Nanobody variants against a Pseudoduganella PEP-CTERM protein

The surface that this nanobody covered had two parts: a stretch of beta strands with backbone groups available for hydrogen bonding, and a neighbouring region, mostly loop, where hydrophobic and charged side chains lay together. It belonged to a PEP-CTERM protein-sorting domain-containing protein from Pseudoduganella. All structures and binding changes here came from a computer model's assessment of predicted interfaces, and none was measured.

The target sequence: MKLFSKLAAAAVCALAASTASADFLDSHISFHNDVIYHSFILEQSGGLTAWTDSYGLDPADPANFDPIVSLWREGVLVASNDDNDSIRPGEQGIYDAGFIAYGLTPGSYLFTISAYDNFALGTTLGAGFLRDGETPIVLANWCEPAGVCNPGEFVRLNWAVTPVPEPTTWAMLAAGLALAGAAARRRRG

The starting nanobody, numbered sequentially rather than by an antibody scheme: EVQLLESGGGEVQPGGSLRLSCAASGFTISRYLMSWYRQAPGKQREWVSVITKAGTIKYAESVKGRFTISRDNAKNTLYLQMSSLRAEDTAVYYCVRIDHSVIVTVDEELEYWGQGTLVTVKP

Backbone model:
């Protein structure tokens, strides 16, 4: 039963994986209050996994700024994370960001990336960011609150989009009927 | 069972003062970014002020110098002291918790909103 379920799941995952996509953005900020904006089009309903891997693996000597990543749809916040090293363990530092967003609909989406603690002020993009209006400070002269001074300017944001597959209805229905039939025969037999 | 309960709204003359309170339960306010929003009749919700986990405070330009956000961690309560009130400050005011540590969106709400408290500044 477990082996059959793994084989069936592998077949479904293989069909889904043929439609998944992955991408990344390498970017830089110069000032403590800069915000990186990157838009993309989601062509089909699905999920999105996002993660940074640029902070550095040594918390005593990080390579780059502590990123905050947010995802927006039509100016409304969809997801946000400032600390998550569990998306790609061993590749992310403790203050890299990451999240999994489910149930996304097709359309235009926007990533924002900022340095800690330049958080988005609300769930609308128009509310702005915490450090908006401050005199810019180059990162070489900046100390993150409760963090390190003089962080590097680089960030890498990765993301993978997993569309909801258009399963061949017959294949999915046939697999479901086969599993249900086997279970029913075991109860009666 | 996150709950945010605003109080302290009412009618006030121009130039008057009010203090809004937001009693929070089901979470510790000092661990989150806490904000005030307002919505005037027929308008979109507008951000007013924020206090971060670290205690960094910011105000919308329209209220800077007149409003003061604060929190009392022992009472788990957020405050907005409003002074020099104007007719354009008439709105329903909302206490909002915003979560920038969400890892999986299907399992967590990004924001929790109170029911709001009405502030009316008489003409």
């Amino acid at each position: 039963m477990k082996l059959f379920s793994k084989l069936a799941a592998a077949a479904v995952c293989a069909l889904a994986a043929s439609t998944a996509s992955a991408d990344f953005l390498d970017s830089h900020i110069s000032f403590h209050n800069d915000v990186i904006y990157h838009s993309f089009i989601l062509e089909q309903s699905g999920g999105l996994t996002a993660w940074t891997d640029s902070y550095g693996l040594d918390p005593a000597d990080p390579a780059n700024f502590d990123p905050i990543v947010s995802l927006w749809r039509e100016g409304v916040l969809v997801a946000s994370n400032d600390d998550n090293d569990s998306i790609r363990p061993g590749e992310q530092g403790i203050y890299d960001a990451g999240f999994i967003a489910y149930g996304l609909t097709p359309g235009s989406y926007l990533f924002t990336i900022s340095a800690y603690d330049n958080f988005a002020l609300g769930t609308t993009l128009g509310a702005g960011f915490l450090r908006d209006g401050e005199t810019p400070i180059v990162l070489a002269n900046w100390c993150e609150p409760a963090g390190v001074c003089n962080p590097g300017e680089f960030v890498r944001l990765n993301w993978a989009v997993t569309p909801v597959p258009e399963p061949t209805t017959w294949a999915m229905l046939a697999a479901g009927l086969a599993l249900a039939g086997a279970a029913a025969r075991r109860r009666r037999g | 069972e996150v709950q945010l309960l605003e109080s302290g709204g009412g009618e006030v003359q121009p130039g008057g003062s009010l203090r809004l309170s937001c009693a929070a339960s089901g979470f510790t306010i000092s661990r989150y970014l806490m904000s005030w929003y307002r919505q005037a009749p027929g308008k979109q919700r507008e951000w007013v002020s924020v206090i971060t986990k670290a205690g960094t405070i910011k105000y919308a330009e329209s209220v800077k110098g007149r409003f003061t956000i604060s929190r009392d961690n022992a009472k788990n309560t957020l405050y907005l002291q409003m002074s020099s009130l104007r007719a354009e400050d008439t709105a329903v005011y909302y206490c909002v918790r915003i979560d920038h540590s969400v890892i999986v969106t299907v399992d967590e709400e990004l924001e929790y909103w109170g029911q709001g408290t009405l502030v009316t500044v008489k003409p």

At the start, the nanobody's CDR3 ran along the strands, pairing its backbone with target Ser80, Asp82 and Ile100. Its CDR2 and nearby framework residues covered target Leu121 and Leu130. Each mutant was compared with its parent, the best design up to that point.

Leu110Phe, in CDR3, left predicted binding about the same, and the parent was kept. Like the leucine, the phenylalanine lay against target Leu77, Val78 and Ala79. This hydrophobic stretch of strand apparently had room for a ring but offered no reward for it.

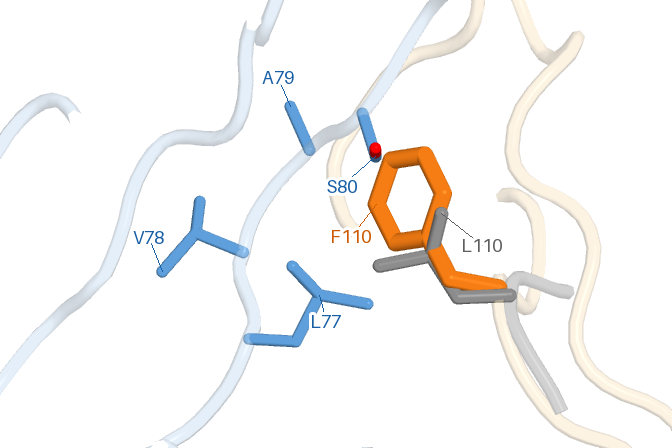
Leu110Phe beside target Leu77, Val78 and Ala79, with the old side chain gray, the new one orange and target residues blue. In every panel, a dashed line is a polar contact in that particular model; the text follows the consensus of the predictions, so the two can differ.

Glu111Arg, next along CDR3, gave a poorer predicted binder and was dropped. The glutamate had touched target Thr123 and hydrogen-bonded to it, whereas the mutant could not be placed reliably. The reversed charge or the longer side chain may have been responsible.

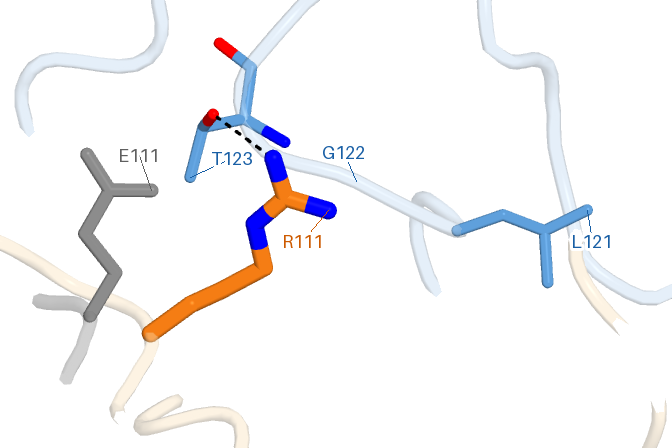
Glu111Arg near target Leu121, Gly122 and Thr123.

With Thr56Arg, in CDR2, the modelled interface improved greatly, and this mutant became the parent. The arginine kept the threonine's contact with target Leu130 and added salt bridges to Asp117 and Glu134, although it also approached the positive Arg131. Elsewhere, binder Trp113 met target Thr123, and binder Glu111 lost its hydrogen bond to that residue. A long, positive side chain can reach acidic groups that threonine cannot, but this comparison alone did not show that the bridges caused the gain.

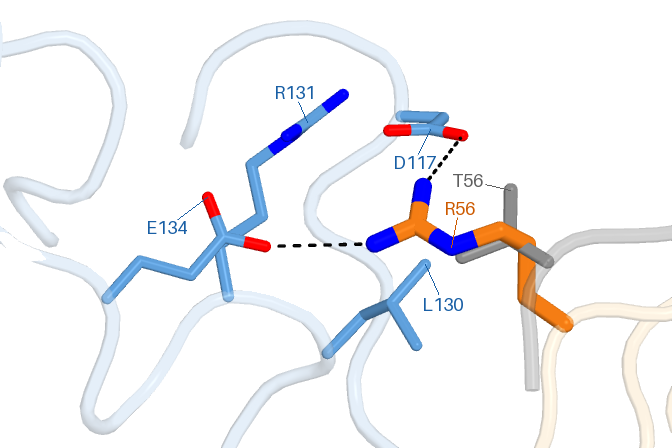
Thr56Arg among target Asp117, Leu130, Arg131 and Glu134.

Val102Leu, in CDR3, weakened predicted binding, so valine stayed. Both residues made the same hydrogen bonds through their backbone to target Ser80 and Asn81, leaving the loss unexplained by contacts. Valine branches close to the backbone and favors an extended chain, which perhaps suited this pairing better.

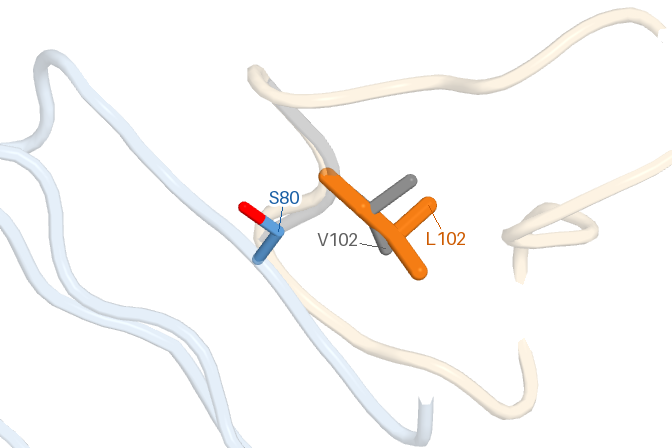
Val102Leu next to target Ser80.

The CDR3 double mutant Ile103Thr and Val106Met was predicted to bind more tightly, and both mutations were carried forward. Threonine, like isoleucine, touched target Asn84 and paired its backbone with Ile100, while methionine took over the valine's contact with target Tyr102. A small polar side chain may be a better neighbour for asparagine, but the two mutations arrived together and neither could be given the credit.

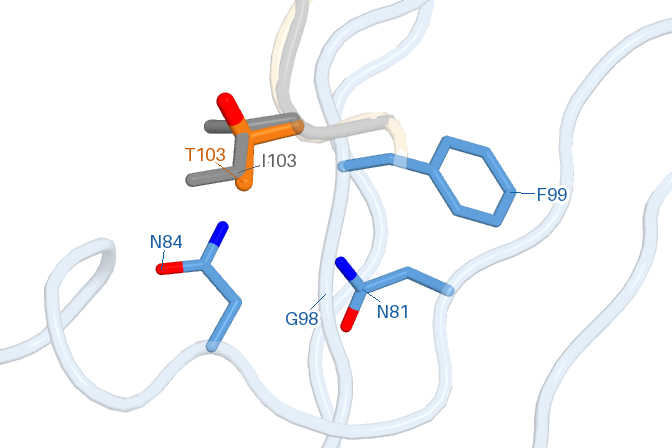
Ile103Thr with target Asn81, Asn84, Gly98 and Phe99.

Leu110Val was predicted to be advantageous and joined the parent. The shorter side chain still reached target Leu77, Val78 and Ala79, so no new partner accounted for the gain. Since phenylalanine had made no difference, a simple rule of size seemed unlikely. Valine's compact, branched shape may have suited the local backbone.

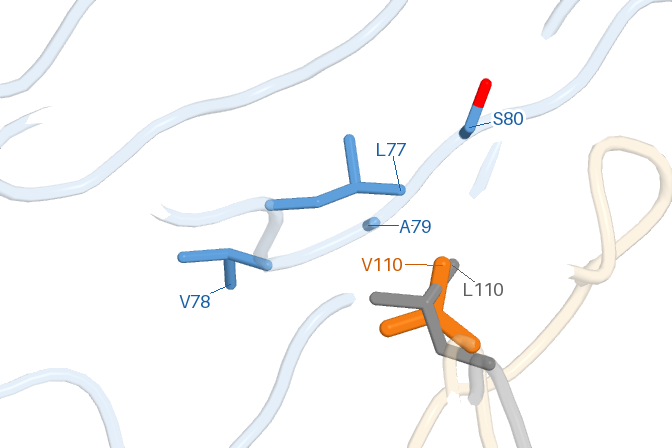
Leu110Val against target Leu77, Val78 and Ala79.

Back in CDR2, Arg56Ser was predicted to be tolerated, with no clear change, and arginine was retained. In this parent the arginine touched target Leu130 and bridged to Glu134, still near Arg131 but no longer paired with Asp117. Serine only grazed Leu130. The remaining salt bridge therefore looked dispensable, perhaps because the nearby repulsion offset it, and the earlier gain may have owed something to removing threonine.

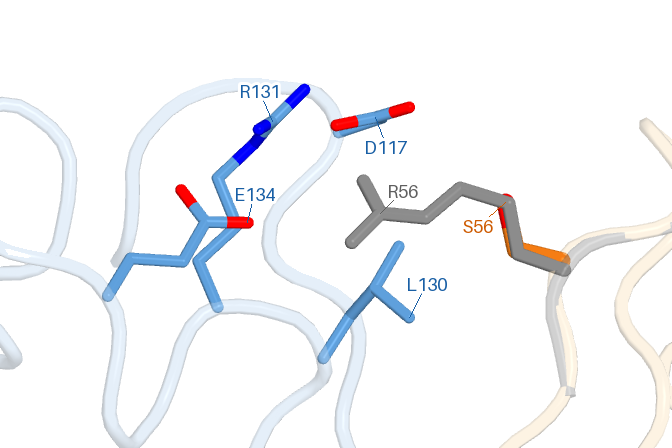
Arg56Ser with target Asp117, Leu130, Arg131 and Glu134.

Asp99Pro, in CDR3, made the modelled interface deteriorate sharply and was discarded. The aspartate had only brushed target Ser80, yet the mutant had no dependable bound arrangement. Proline restricts the backbone and removes its amide hydrogen, so the damage may have come through the shape of CDR3.

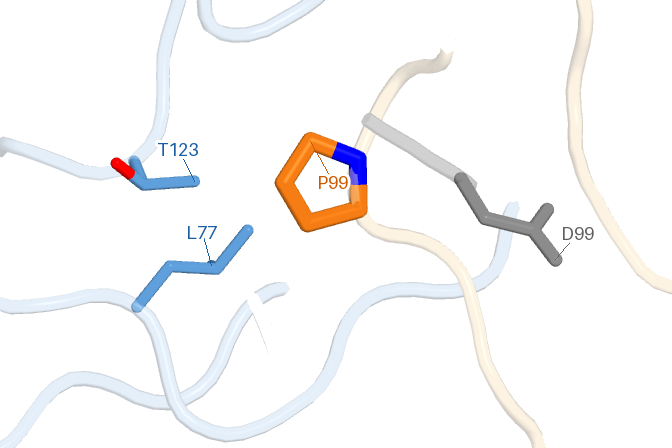
Asp99Pro with target Leu77 and Thr123.

Combining Arg56Ser with Thr103Pro produced a far poorer predicted binder, and the parent stood. The model could not settle on a complex, leaving the fate of the old contacts unknown. Because serine alone had been tolerated, suspicion fell on the proline. Binder Thr103 had shared a backbone hydrogen bond with target Ile100, the kind of strand pairing that proline tends to disrupt.

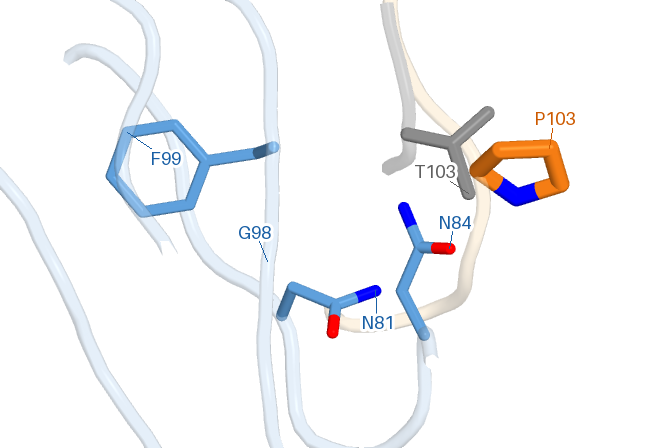
Thr103Pro near target Asn81, Asn84, Gly98 and Phe99.

The Asp99His mutant was predicted to bind much more weakly and was set aside. Once more, replacing a residue with only a glancing contact to target Ser80 left the nanobody without a convincing placement. Two very different substitutes had now fared badly, suggesting that the aspartate itself mattered, possibly as an internal support for CDR3.

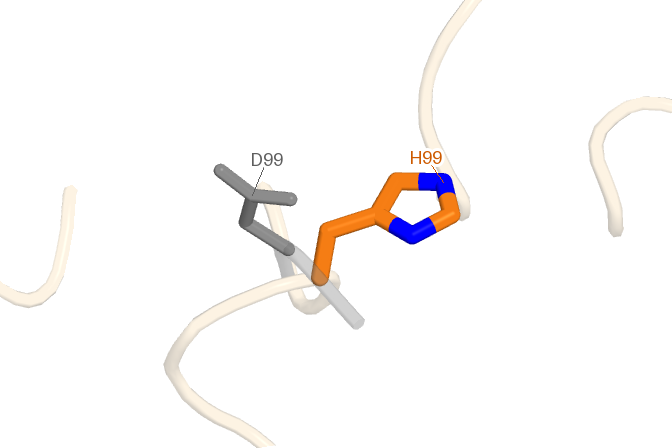
Asp99His laid onto the parent's pose, with no target residue close enough to be drawn.

Together, Met106Val and Val110Ala left the modelled interface about as good as before, and neither was adopted. Binder residue 106 still touched target Tyr102. The alanine kept target Leu77 but lost Val78 and Ala79, while binder Ser101 gained a backbone hydrogen bond with target Ser80. These losses and gains may have balanced.

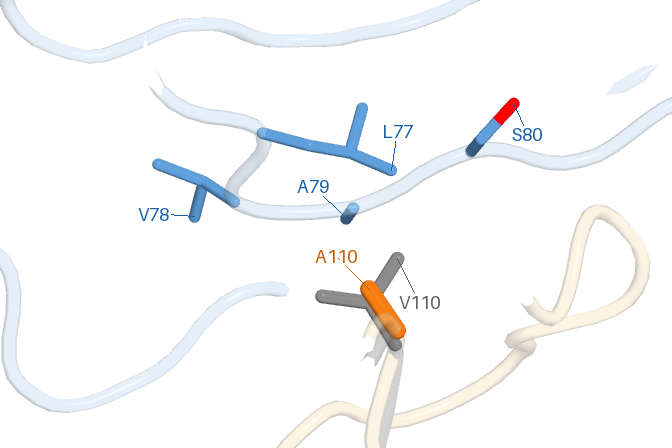
Val110Ala beside target Leu77, Val78 and Ala79.

Met106Gly had little effect on predicted binding, and methionine remained. Removing the side chain ended its contact with target Tyr102, and glycine found no lasting partner. That contact apparently contributed little, which pointed indirectly to Ile103Thr as the more useful half of the earlier pair.

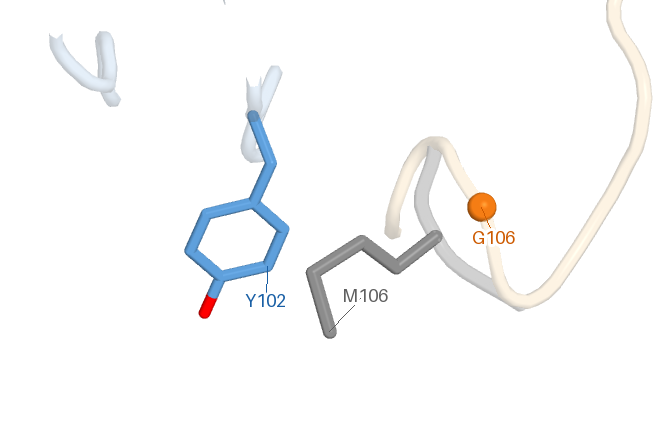
Met106Gly near target Tyr102.

Val102Ser was predicted to be severely damaging and was not kept. The backbone hydrogen bonds to target Ser80 and Asn81 survived. Farther away, target Thr123 lost a hydrogen bond with binder Tyr37 and gained one with binder Glu111. With both a larger hydrophobic residue and a smaller polar one disfavored, valine's particular shape probably helped to position this part of CDR3.

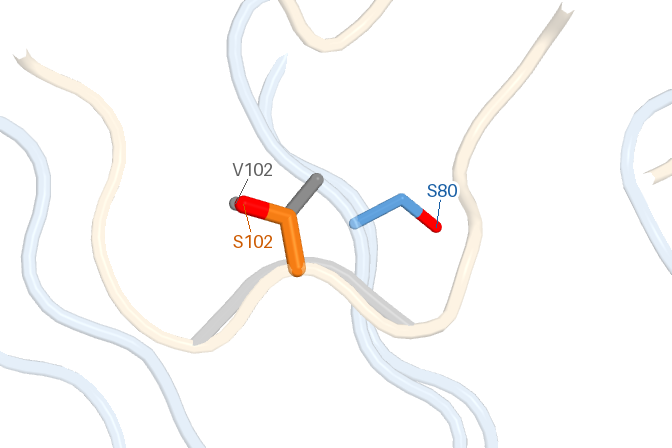
Val102Ser beside target Ser80.

With His100Lys, also in CDR3, predicted binding was far weaker, so histidine stayed. It had nestled against target Ser80, Phe119 and Ala120, hydrogen-bonded to Ser80 and the Ala120 backbone, and paired its own backbone with Asp82. It thus joined the two parts of the site. The mutant gave no trustworthy complex, plausibly because a flexible, charged chain could not reproduce the ring's shape and bonding geometry.

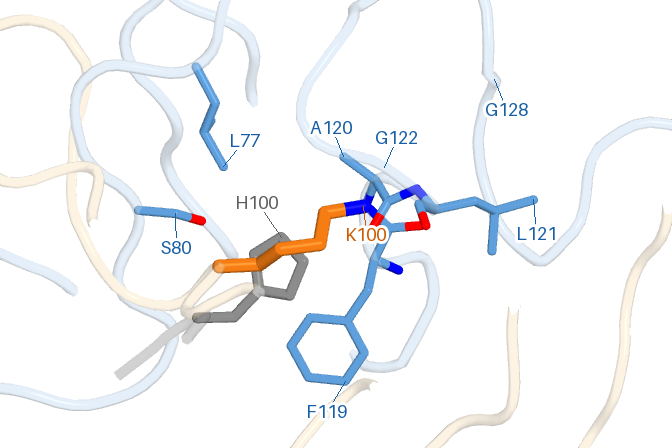
His100Lys laid onto the parent's pose, with target residues including Ser80, Phe119 and Ala120.

When Lys58Leu in CDR2 was paired with Val110Tyr in CDR3, the modelled interface deteriorated greatly, and the parent was retained. The lysine had rested against target Leu121 and Leu130 and hydrogen-bonded to the Leu130 backbone, while the valine had covered target Leu77 through Ala79. The mutant's position was too uncertain to interpret. A leucine side chain cannot make that hydrogen bond, and tyrosine adds bulk and a hydroxyl, so either mutation or both could have been at fault.

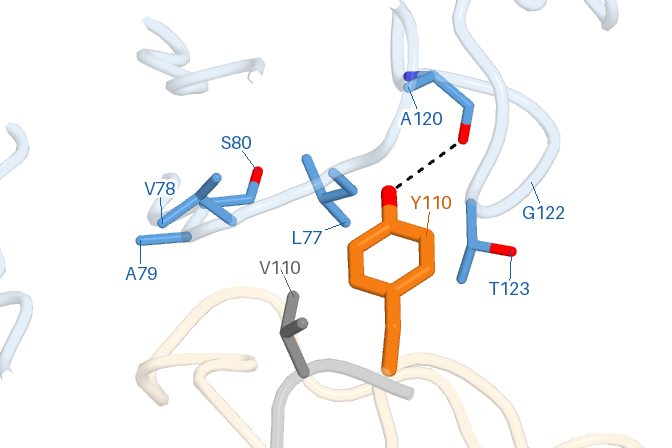
Val110Tyr with target residues including Leu77, Val78, Ala79 and Thr123.

The best design overall carried Thr56Arg, Ile103Thr, Val106Met and Leu110Val. It was a far better predicted binder than the start, and its interface was modelled with confidence.

Its sequence: EVQLLESGGGEVQPGGSLRLSCAASGFTISRYLMSWYRQAPGKQREWVSVITKAGRIKYAESVKGRFTISRDNAKNTLYLQMSSLRAEDTAVYYCVRIDHSVTVTMDEEVEYWGQGTLVTVKP

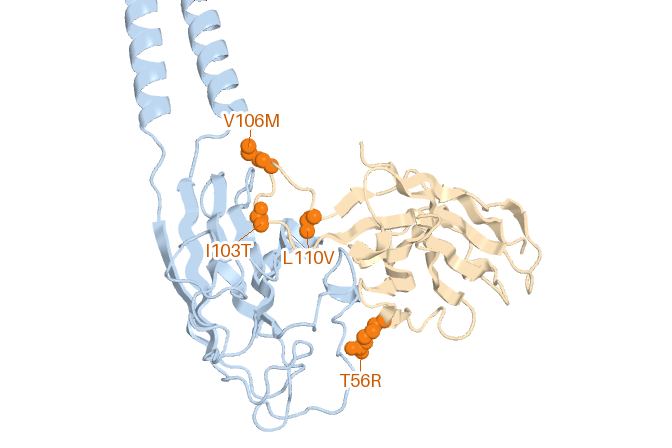
The whole final complex, with the target pale blue, the binder pale orange and side chains that differ from the start as orange spheres.

For this target, the predictions favored a CDR3 whose backbone paired with target Ser80, Asp82 and Ile100. Within that binder loop they preferred histidine at 100, aspartate at 99 and valine at 102, even though the last two showed little side-chain contact with the target. They also favored compact valine at 110, glutamate over arginine at 111 and, less directly, threonine at 103. Binder Tyr37, Trp47, Val50 and Lys58 covered the target region from Leu121 to Leu130, though none was tested alone.

Binder position 56 did well with arginine or serine and less well with threonine, while 106 tolerated even the loss of its side chain. The predictions argued against proline in the pairing segment, and against treating a CDR3 residue as free to change merely because its side chain made little contact with the target.